Student: The target is protein phosphatase 1 regulatory subunit 42-like isoform X2 from Zootermopsis nevadensis.

Target sequence: MLRHDLTDMISSGYLGYNCITVIEGLDKLCNLEELHIQNQQLPQGETLQFDPRTMKGLAKSLHVLDVTSNGLTSVADLQCLHNLKSLTAQYNCLSDTIDLIQAVSQWYRLTSLELIGNPVCSQQKYRERLIIFSSNNLVLLDGKQIHDTSRDFLKRLEIIKGHKMASPINHSNPTLPADIANLTKNFTPGVMKSITHSILHDAELKATSSDYASKRCNSLMFQT

Starting minibinder: MRLSDLSAEEAADLLHALEEAAKQYVAARFPGGSDRREKRRVVRRYKRRHERLADALLEYYARQ

Structure prediction before any mutation:
């Protein structure tokens, strides 16, 4: 039983690795900013549940939530947490992309989201869809940074795909290699190798020392 | 490396890296704020080149 004056002092709850089945009774912790309730030992087939009154109370102050490994199939009960800056929900059972997108669009202060180990992560365009539908404050998704320019590019691409665009007027003119060459013509080969290496870092691809662009084969080749 | 090996996000990361490299090139070419008129011309030139590349990449990935 919490005393009134002590509830104002509590800012973090570390409740991981316990047997809590329902998040409840925390609505009077008016200054609670962090709740870590990962890895609850739940009865078979059960998921961590959320008392609506408690979630409404927590929505006022909660910035950090960790619900990792709690069998969650939906984040709808978490939509109201509009002050979230960090959500960790790894190793749950989230499979409904629409459910996830609806919640992500409500977390307009969210800067970090971790969902590794959920079925939705295997869906086609998973990462791109979350980037498009999240606010510009989301900069870290599943441990990988989202650049503002990448978000803008993906949003522009979605708009173009939504309109039936006419074909470009000159398909016989391969403007893309020329546009790259024109932009980069004063860059040193060392700078170009560094850029190529940094882009391919997550794919564990090493930049080759040269490409024969005139060969037009889809394989990488050295330039002499 | 080929564009067919890059996702749309990776291509956008390439655009960002090229923009940053162009900024570094301009800074190295015009240290100390000298020659402001020529610097402005070069900045505008690189912005236009970058925008053309961005449009070309959008067109490419819109057809995927």
């Amino acid at each position: 039983m919490l005393r009134h004056d002590l509830t104002d002092m509590i800012s973090s709850g570390y409740l991981g690795y316990n047997c809590i089945t329902v998040i409840e009774g925390l609505d009077k912790l008016c200054n609670l900013e962090e709740l870590h309730i990962q890895n609850q030992q739940l009865p078979q087939g059960e998921t961590l549940q959320f008392d609506p009154r408690t979630m409404k109370g927590l929505a006022k102050s909660l910035h950090v939530l960790d619900v990792t490994s709690n069998g969650l199939t939906s984040v709808a009960d978490l939509q109201c947490l509009h002050n979230l800056k960090s959500l960790t929900a790894q190793y749950n059972c989230l499979s409904d992309t629409i459910d996830l997108i609806q919640a992500v669009s409500q977390w307009y202060r969210l800067t970090s989201l971790e969902l590794i180990g959920n079925p939705v992560c295997s869906q086609q365009k998973y990462r791109e869809r979350l980037i498009i539908f999240s606010s510009n404050n989301l900069v870290l998704l599943d441990g990988k940074q989202i650049h503002d320019t990448s978000r803008d590019f993906l949003k522009r691409l979605e708009i173009i795909k939504g309109h039936k665009m006419a074909s470009p007027i000159n398909h016989s003119n391969p403007t893309l290699p020329a546009d790259i060459a024109n932009l980069t013509k004063n860059f040193t080969p060392g700078v170009m190798k560094s850029i190529t290496h940094s882009i391919l870092h997550d794919a564990e691809l090493k930049a080759t020392s040269s490409d024969y662009a005139s060969k037009r084969c889809n394989s990488l080749m050295f330039q002499t | 490396m080929r564009l067919s090996d890059l996702s749309a996000e990776e291509a956008a990361d390439l655009l960002h890296a090229l923009e940053e490299a162009a900024k570094q090139y301009v800074a190295a070419r015009f240290p100390g704020g000298s020659d402001r008129r020529e610097k402005r011309r070069v900045v505008r030139r690189y912005k236009r080149r970058h925008e053309r590349l961005a449009d070309a990449l959008l067109e490419y990935y819109a057809r995927q």

Tutor: Every structure and effect here comes from computational prediction, not measurement.

Student: A8→G with Y61→W in the binder: good idea or bad idea?

Tutor: Bad idea; predicted binding falls sharply. A8 grazes the target's F153, L154 and L157, and Y61 rests against L157, but the mutant has no reliable pose. Glycine may loosen the first helix, or tryptophan may crowd the patch. We keep the starting design as the current lead.

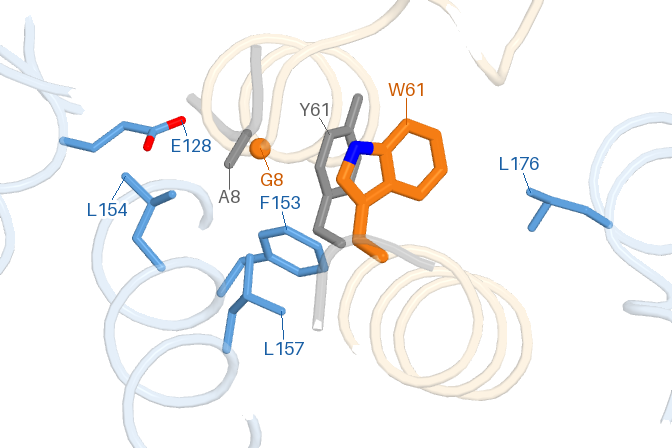
Y61→W and A8→G near the target's F153, L154 and L157, with old side chains gray, new ones orange and target residues blue. The close-ups each come from a single predicted structure, whose polar contacts are dashed; the text follows the consensus of the predictions, so the two can differ.

Student: What would you expect D13→A to do to binding?

Tutor: Probably nothing. The first helix loses a side-chain hydrogen bond to the target's S150, while the binder's E19 gains one to T149 and a little packing appears elsewhere. These may cancel, and D13 stays.

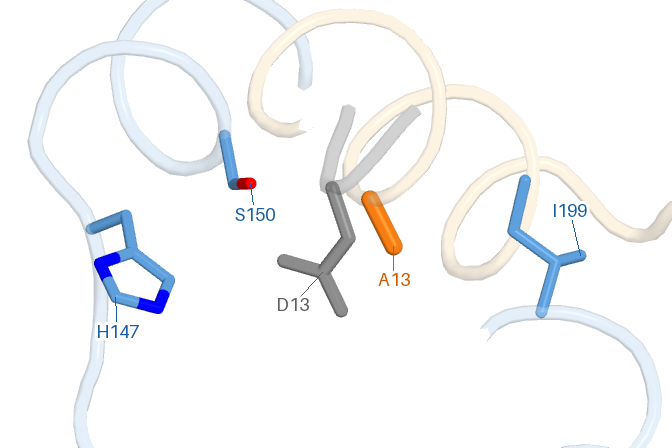
D13→A with the target's H147, S150 and I199.

Student: Could L6→M, E59→A and Y61→M together boost affinity?

Tutor: Yes, they likely do. Y61 packs only on the target's L157, whereas M61 also reaches F153, perhaps because a flexible hydrophobic chain fits that surface better. Neither M6 nor A59 makes steady contact. Elsewhere, the binder's A11 gains F153 and E19 bonds to T149, while D13 loses its bond to S150. No single mutation can take the credit, and all three enter the current lead.

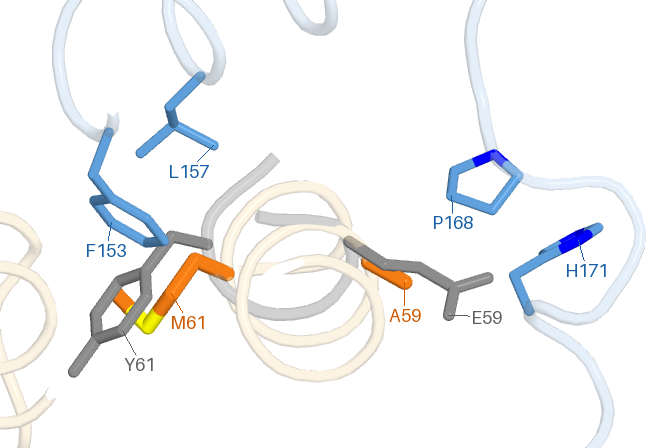
Y61→M and E59→A with the target's F153, L157, P168 and H171.

Student: Is L18→R with A56→V and L58→V a good idea?

Tutor: No, predicted binding is far weaker, and the pose shifts. L18 sits against the target's L183, but R18 instead bonds to the S198 backbone and pairs with D202. Position 56 moves from the target's L176 to F187 and I195, and the shorter V58 loses L157. A charge in a hydrophobic patch is a plausible cause, though valine also suits helices poorly. We keep none of them.

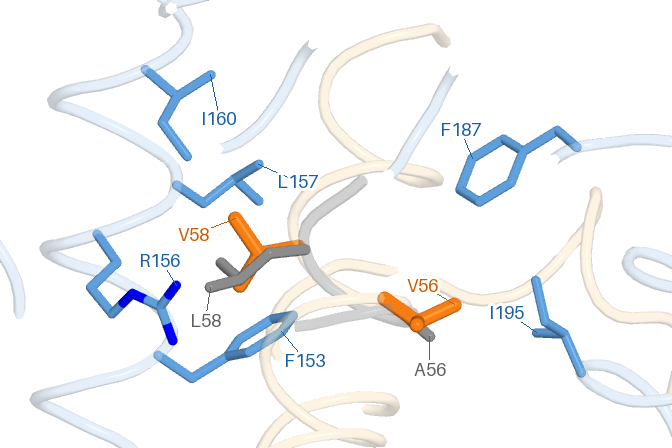
L58→V and A56→V with the target's F153, R156, L157, I160, F187 and I195, the old binder overlaid on the new pose.

Student: What should A12→G do to binding strength?

Tutor: Probably strengthen it. A12 packs on the target's S150, F153 and L154, and glycine keeps only its backbone hydrogen bond to S150. However, the binder's D13 now bonds to S150 through both backbone and side chain, and E9 gains packing on I131. Removing the methyl may let the first helix settle closer. G12 joins the current lead.

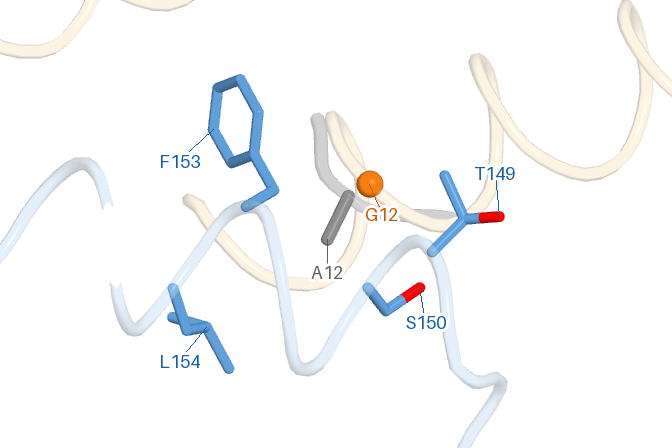
A12→G with the target's T149, S150, F153 and L154.

Student: Could L14→F with D55→Q raise affinity?

Tutor: Yes, that is the prediction. L14 reaches only the target's I199, while the larger F14 spans I180, I195 and I199. On the second helix, Q55 gives up a salt bridge to the target's R156 and just brushes it. Fuller hydrophobic packing may outweigh that loss, but neither mutation appears alone. Both are carried forward.

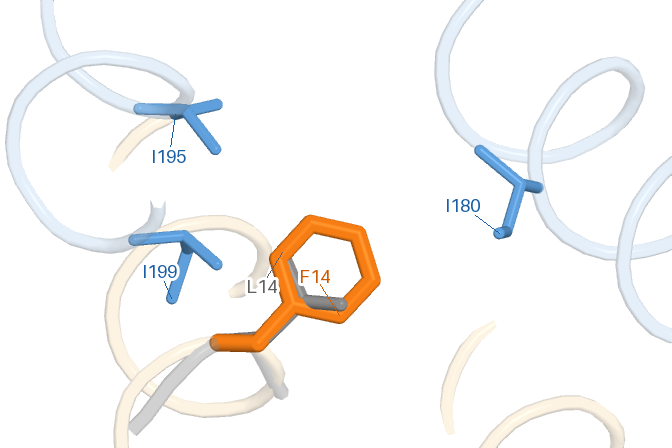
L14→F with the target's I180, I195 and I199.

Student: A11→L: good or bad for binding?

Tutor: Neither, really; predicted binding holds steady. Both side chains lie against the target's F153, and leucine's extra bulk finds no new partner. A11 stays.

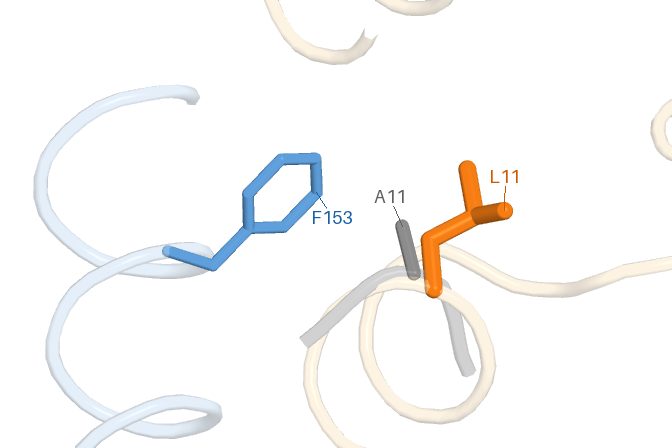
A11→L beside the target's F153.

Student: What do you expect from Y46→W, L53→Y and L57→E?

Tutor: Probably much weaker binding. In the current lead, Y46 packs on the target's L183 and F187 and hydrogen-bonds to N186, L53 contacts D179 and I180, and L57 contacts F153 and L176. The mutant has no dependable pose. Burying glutamate could be costly, and the larger rings may not fit, but I can't separate those effects. The current lead stands.

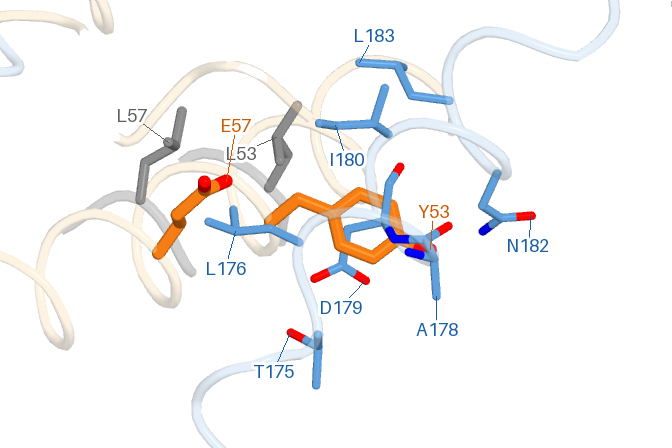
L53→Y and L57→E near the target's L176, D179, I180 and L183, the mutant overlaid on the earlier pose.

Student: Could A17→D boost affinity?

Tutor: No, binding likely stays level. A17 touches the target's I195, and aspartate makes no steady contact. That small contact seems dispensable, perhaps because the binder's F14 and L18 also cover I195. We keep alanine.

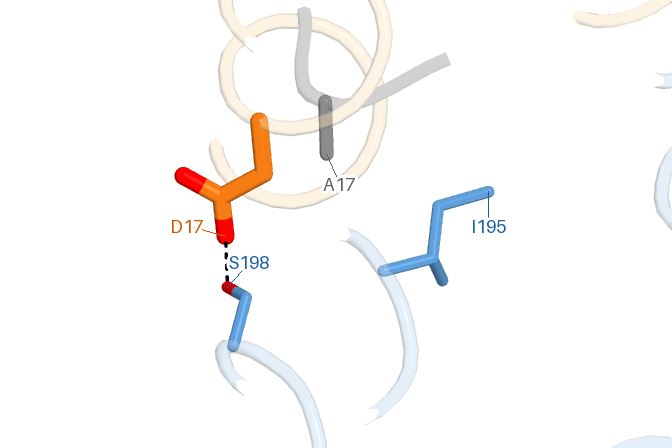
A17→D with the target's I195 and S198.

Student: Is R45→L good or bad for binding?

Tutor: Neither, by the prediction. At this second-helix position neither side chain holds a target contact, so losing the charge apparently matters little. R45 stays.

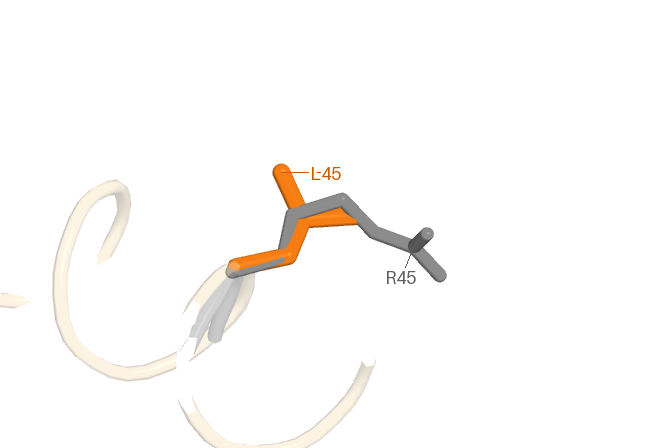
R45→L, the old binder overlaid on the new pose, with no target residue close enough to draw.

Student: What would V43→A do to binding?

Tutor: Probably nothing. Neither residue makes steady contact with the target. The binder's nearby Y46 loses its packing on F187, apparently at little cost. We keep V43.

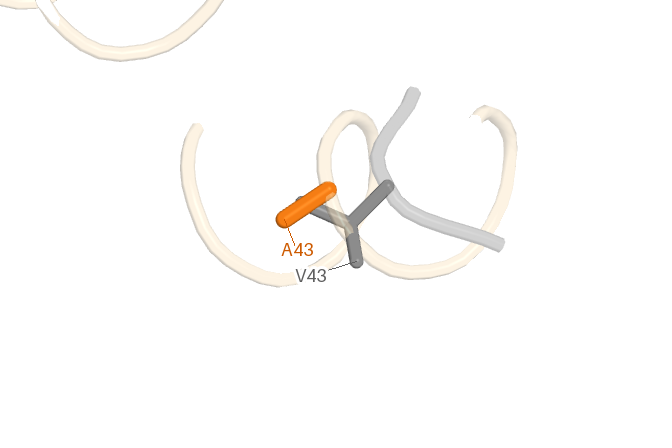
V43→A, with no target residue close enough to draw.

Student: Could A11→L paired with F30→Y improve affinity?

Tutor: No, it likely stays level. L11 again meets only the target's F153, and loop position 30 has no lasting contact with or without the hydroxyl. Neither is kept.

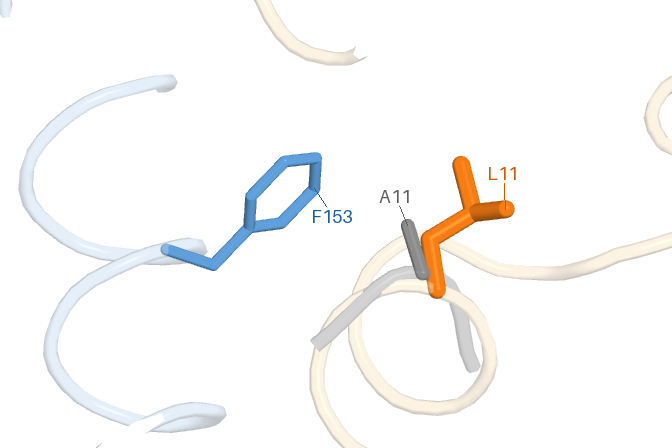
A11→L with the target's F153.

Student: R63→Y: good idea or bad?

Tutor: Neither; modelled binding is about the same. Near the binder's C-terminus, arginine skims the target's N170 and N173, while tyrosine skims A166 and S167. One glancing contact replaces another, and R63 stays.

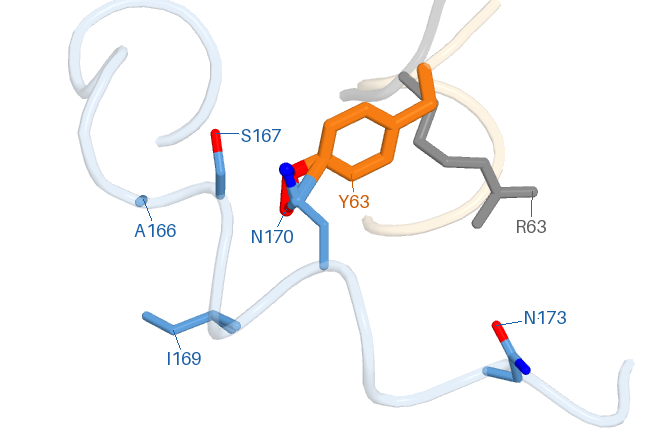
R63→Y with the target's A166, S167, N170 and N173.

Student: What effect would you expect from R29→S?

Tutor: Probably none. At this end of the first helix, neither the long charged chain nor the short polar one engages the target steadily. The current lead is unchanged.

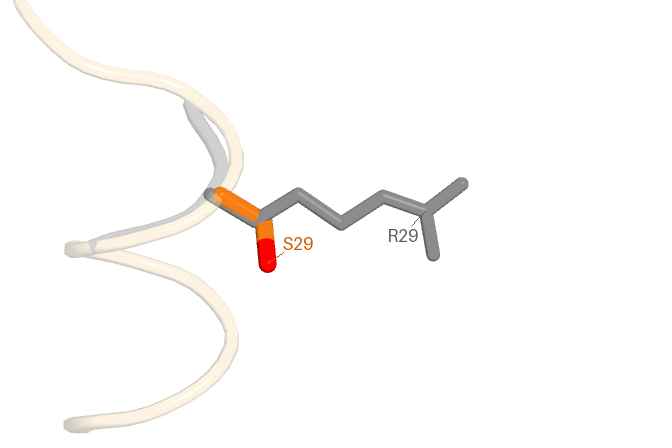
R29→S, the old binder overlaid on the new pose, with no target residue near enough to show.

Student: Could A17→D, A22→G and Y25→E together boost binding?

Tutor: No, it likely stays level. Positions 17 and 22 let go of the target's I195 and F187, and position 25 trades N186 for T188. This stretch of the first helix appears tolerant, and we keep none of the three.

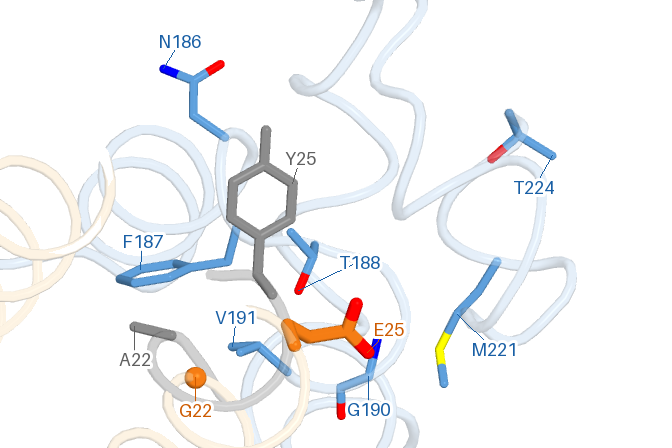
Y25→E and A22→G with the target's N186, F187 and T188.

Student: Which design is best overall?

Tutor: The one carrying L6→M, A12→G, L14→F, D55→Q, E59→A and Y61→M. It is predicted to bind far better than the start, with a confidently modelled interface.

Its sequence: MRLSDMSAEEAGDFLHALEEAAKQYVAARFPGGSDRREKRRVVRRYKRRHERLAQALLAYMARQ

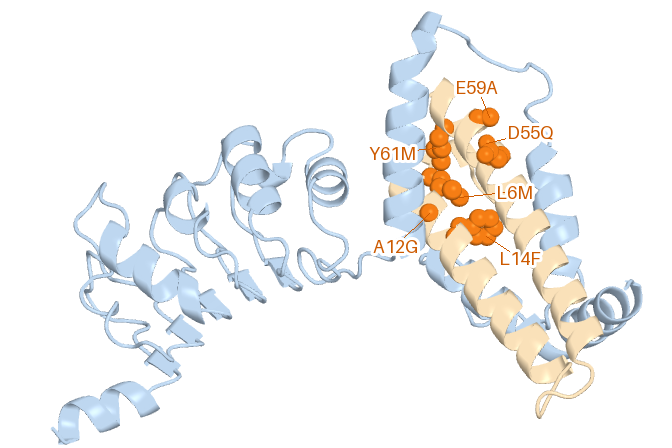
The final complex, target pale blue and binder pale orange, with side chains that differ from the start as orange spheres.

Student: So what does this target want from a binder?

Tutor: The predictions favor hydrophobic coverage of two patches. The binder's L15, L57, L58 and M61 gather around the target's F153, with leucines at 57 and 58 extending to L176 and I160, and flexible M61 reaching L157. The binder's F14, L18, Y46 and L53 cover the patch formed by I180, L183, F187, I195 and I199, where an aromatic ring at 14 spans more than leucine does.

They also favor glycine at binder position 12, against the target's S150. Polar contacts surround the patches: the binder's E9 pairs with R127 and K144, D13 with S150 and K144, E19 with T149, E51 with R156, and Y46 with N186. Binder positions 11, 17, 22, 25, 29, 30, 43, 45 and 63 tolerate the substitutions tried but gain nothing.

The predictions argue against charges at binder positions 18 and 57, bulkier rings at 46, 53 and 61, valine at 56 and 58, and glycine at 8. Each of those appears only in combination, so any one of them may be harmless alone.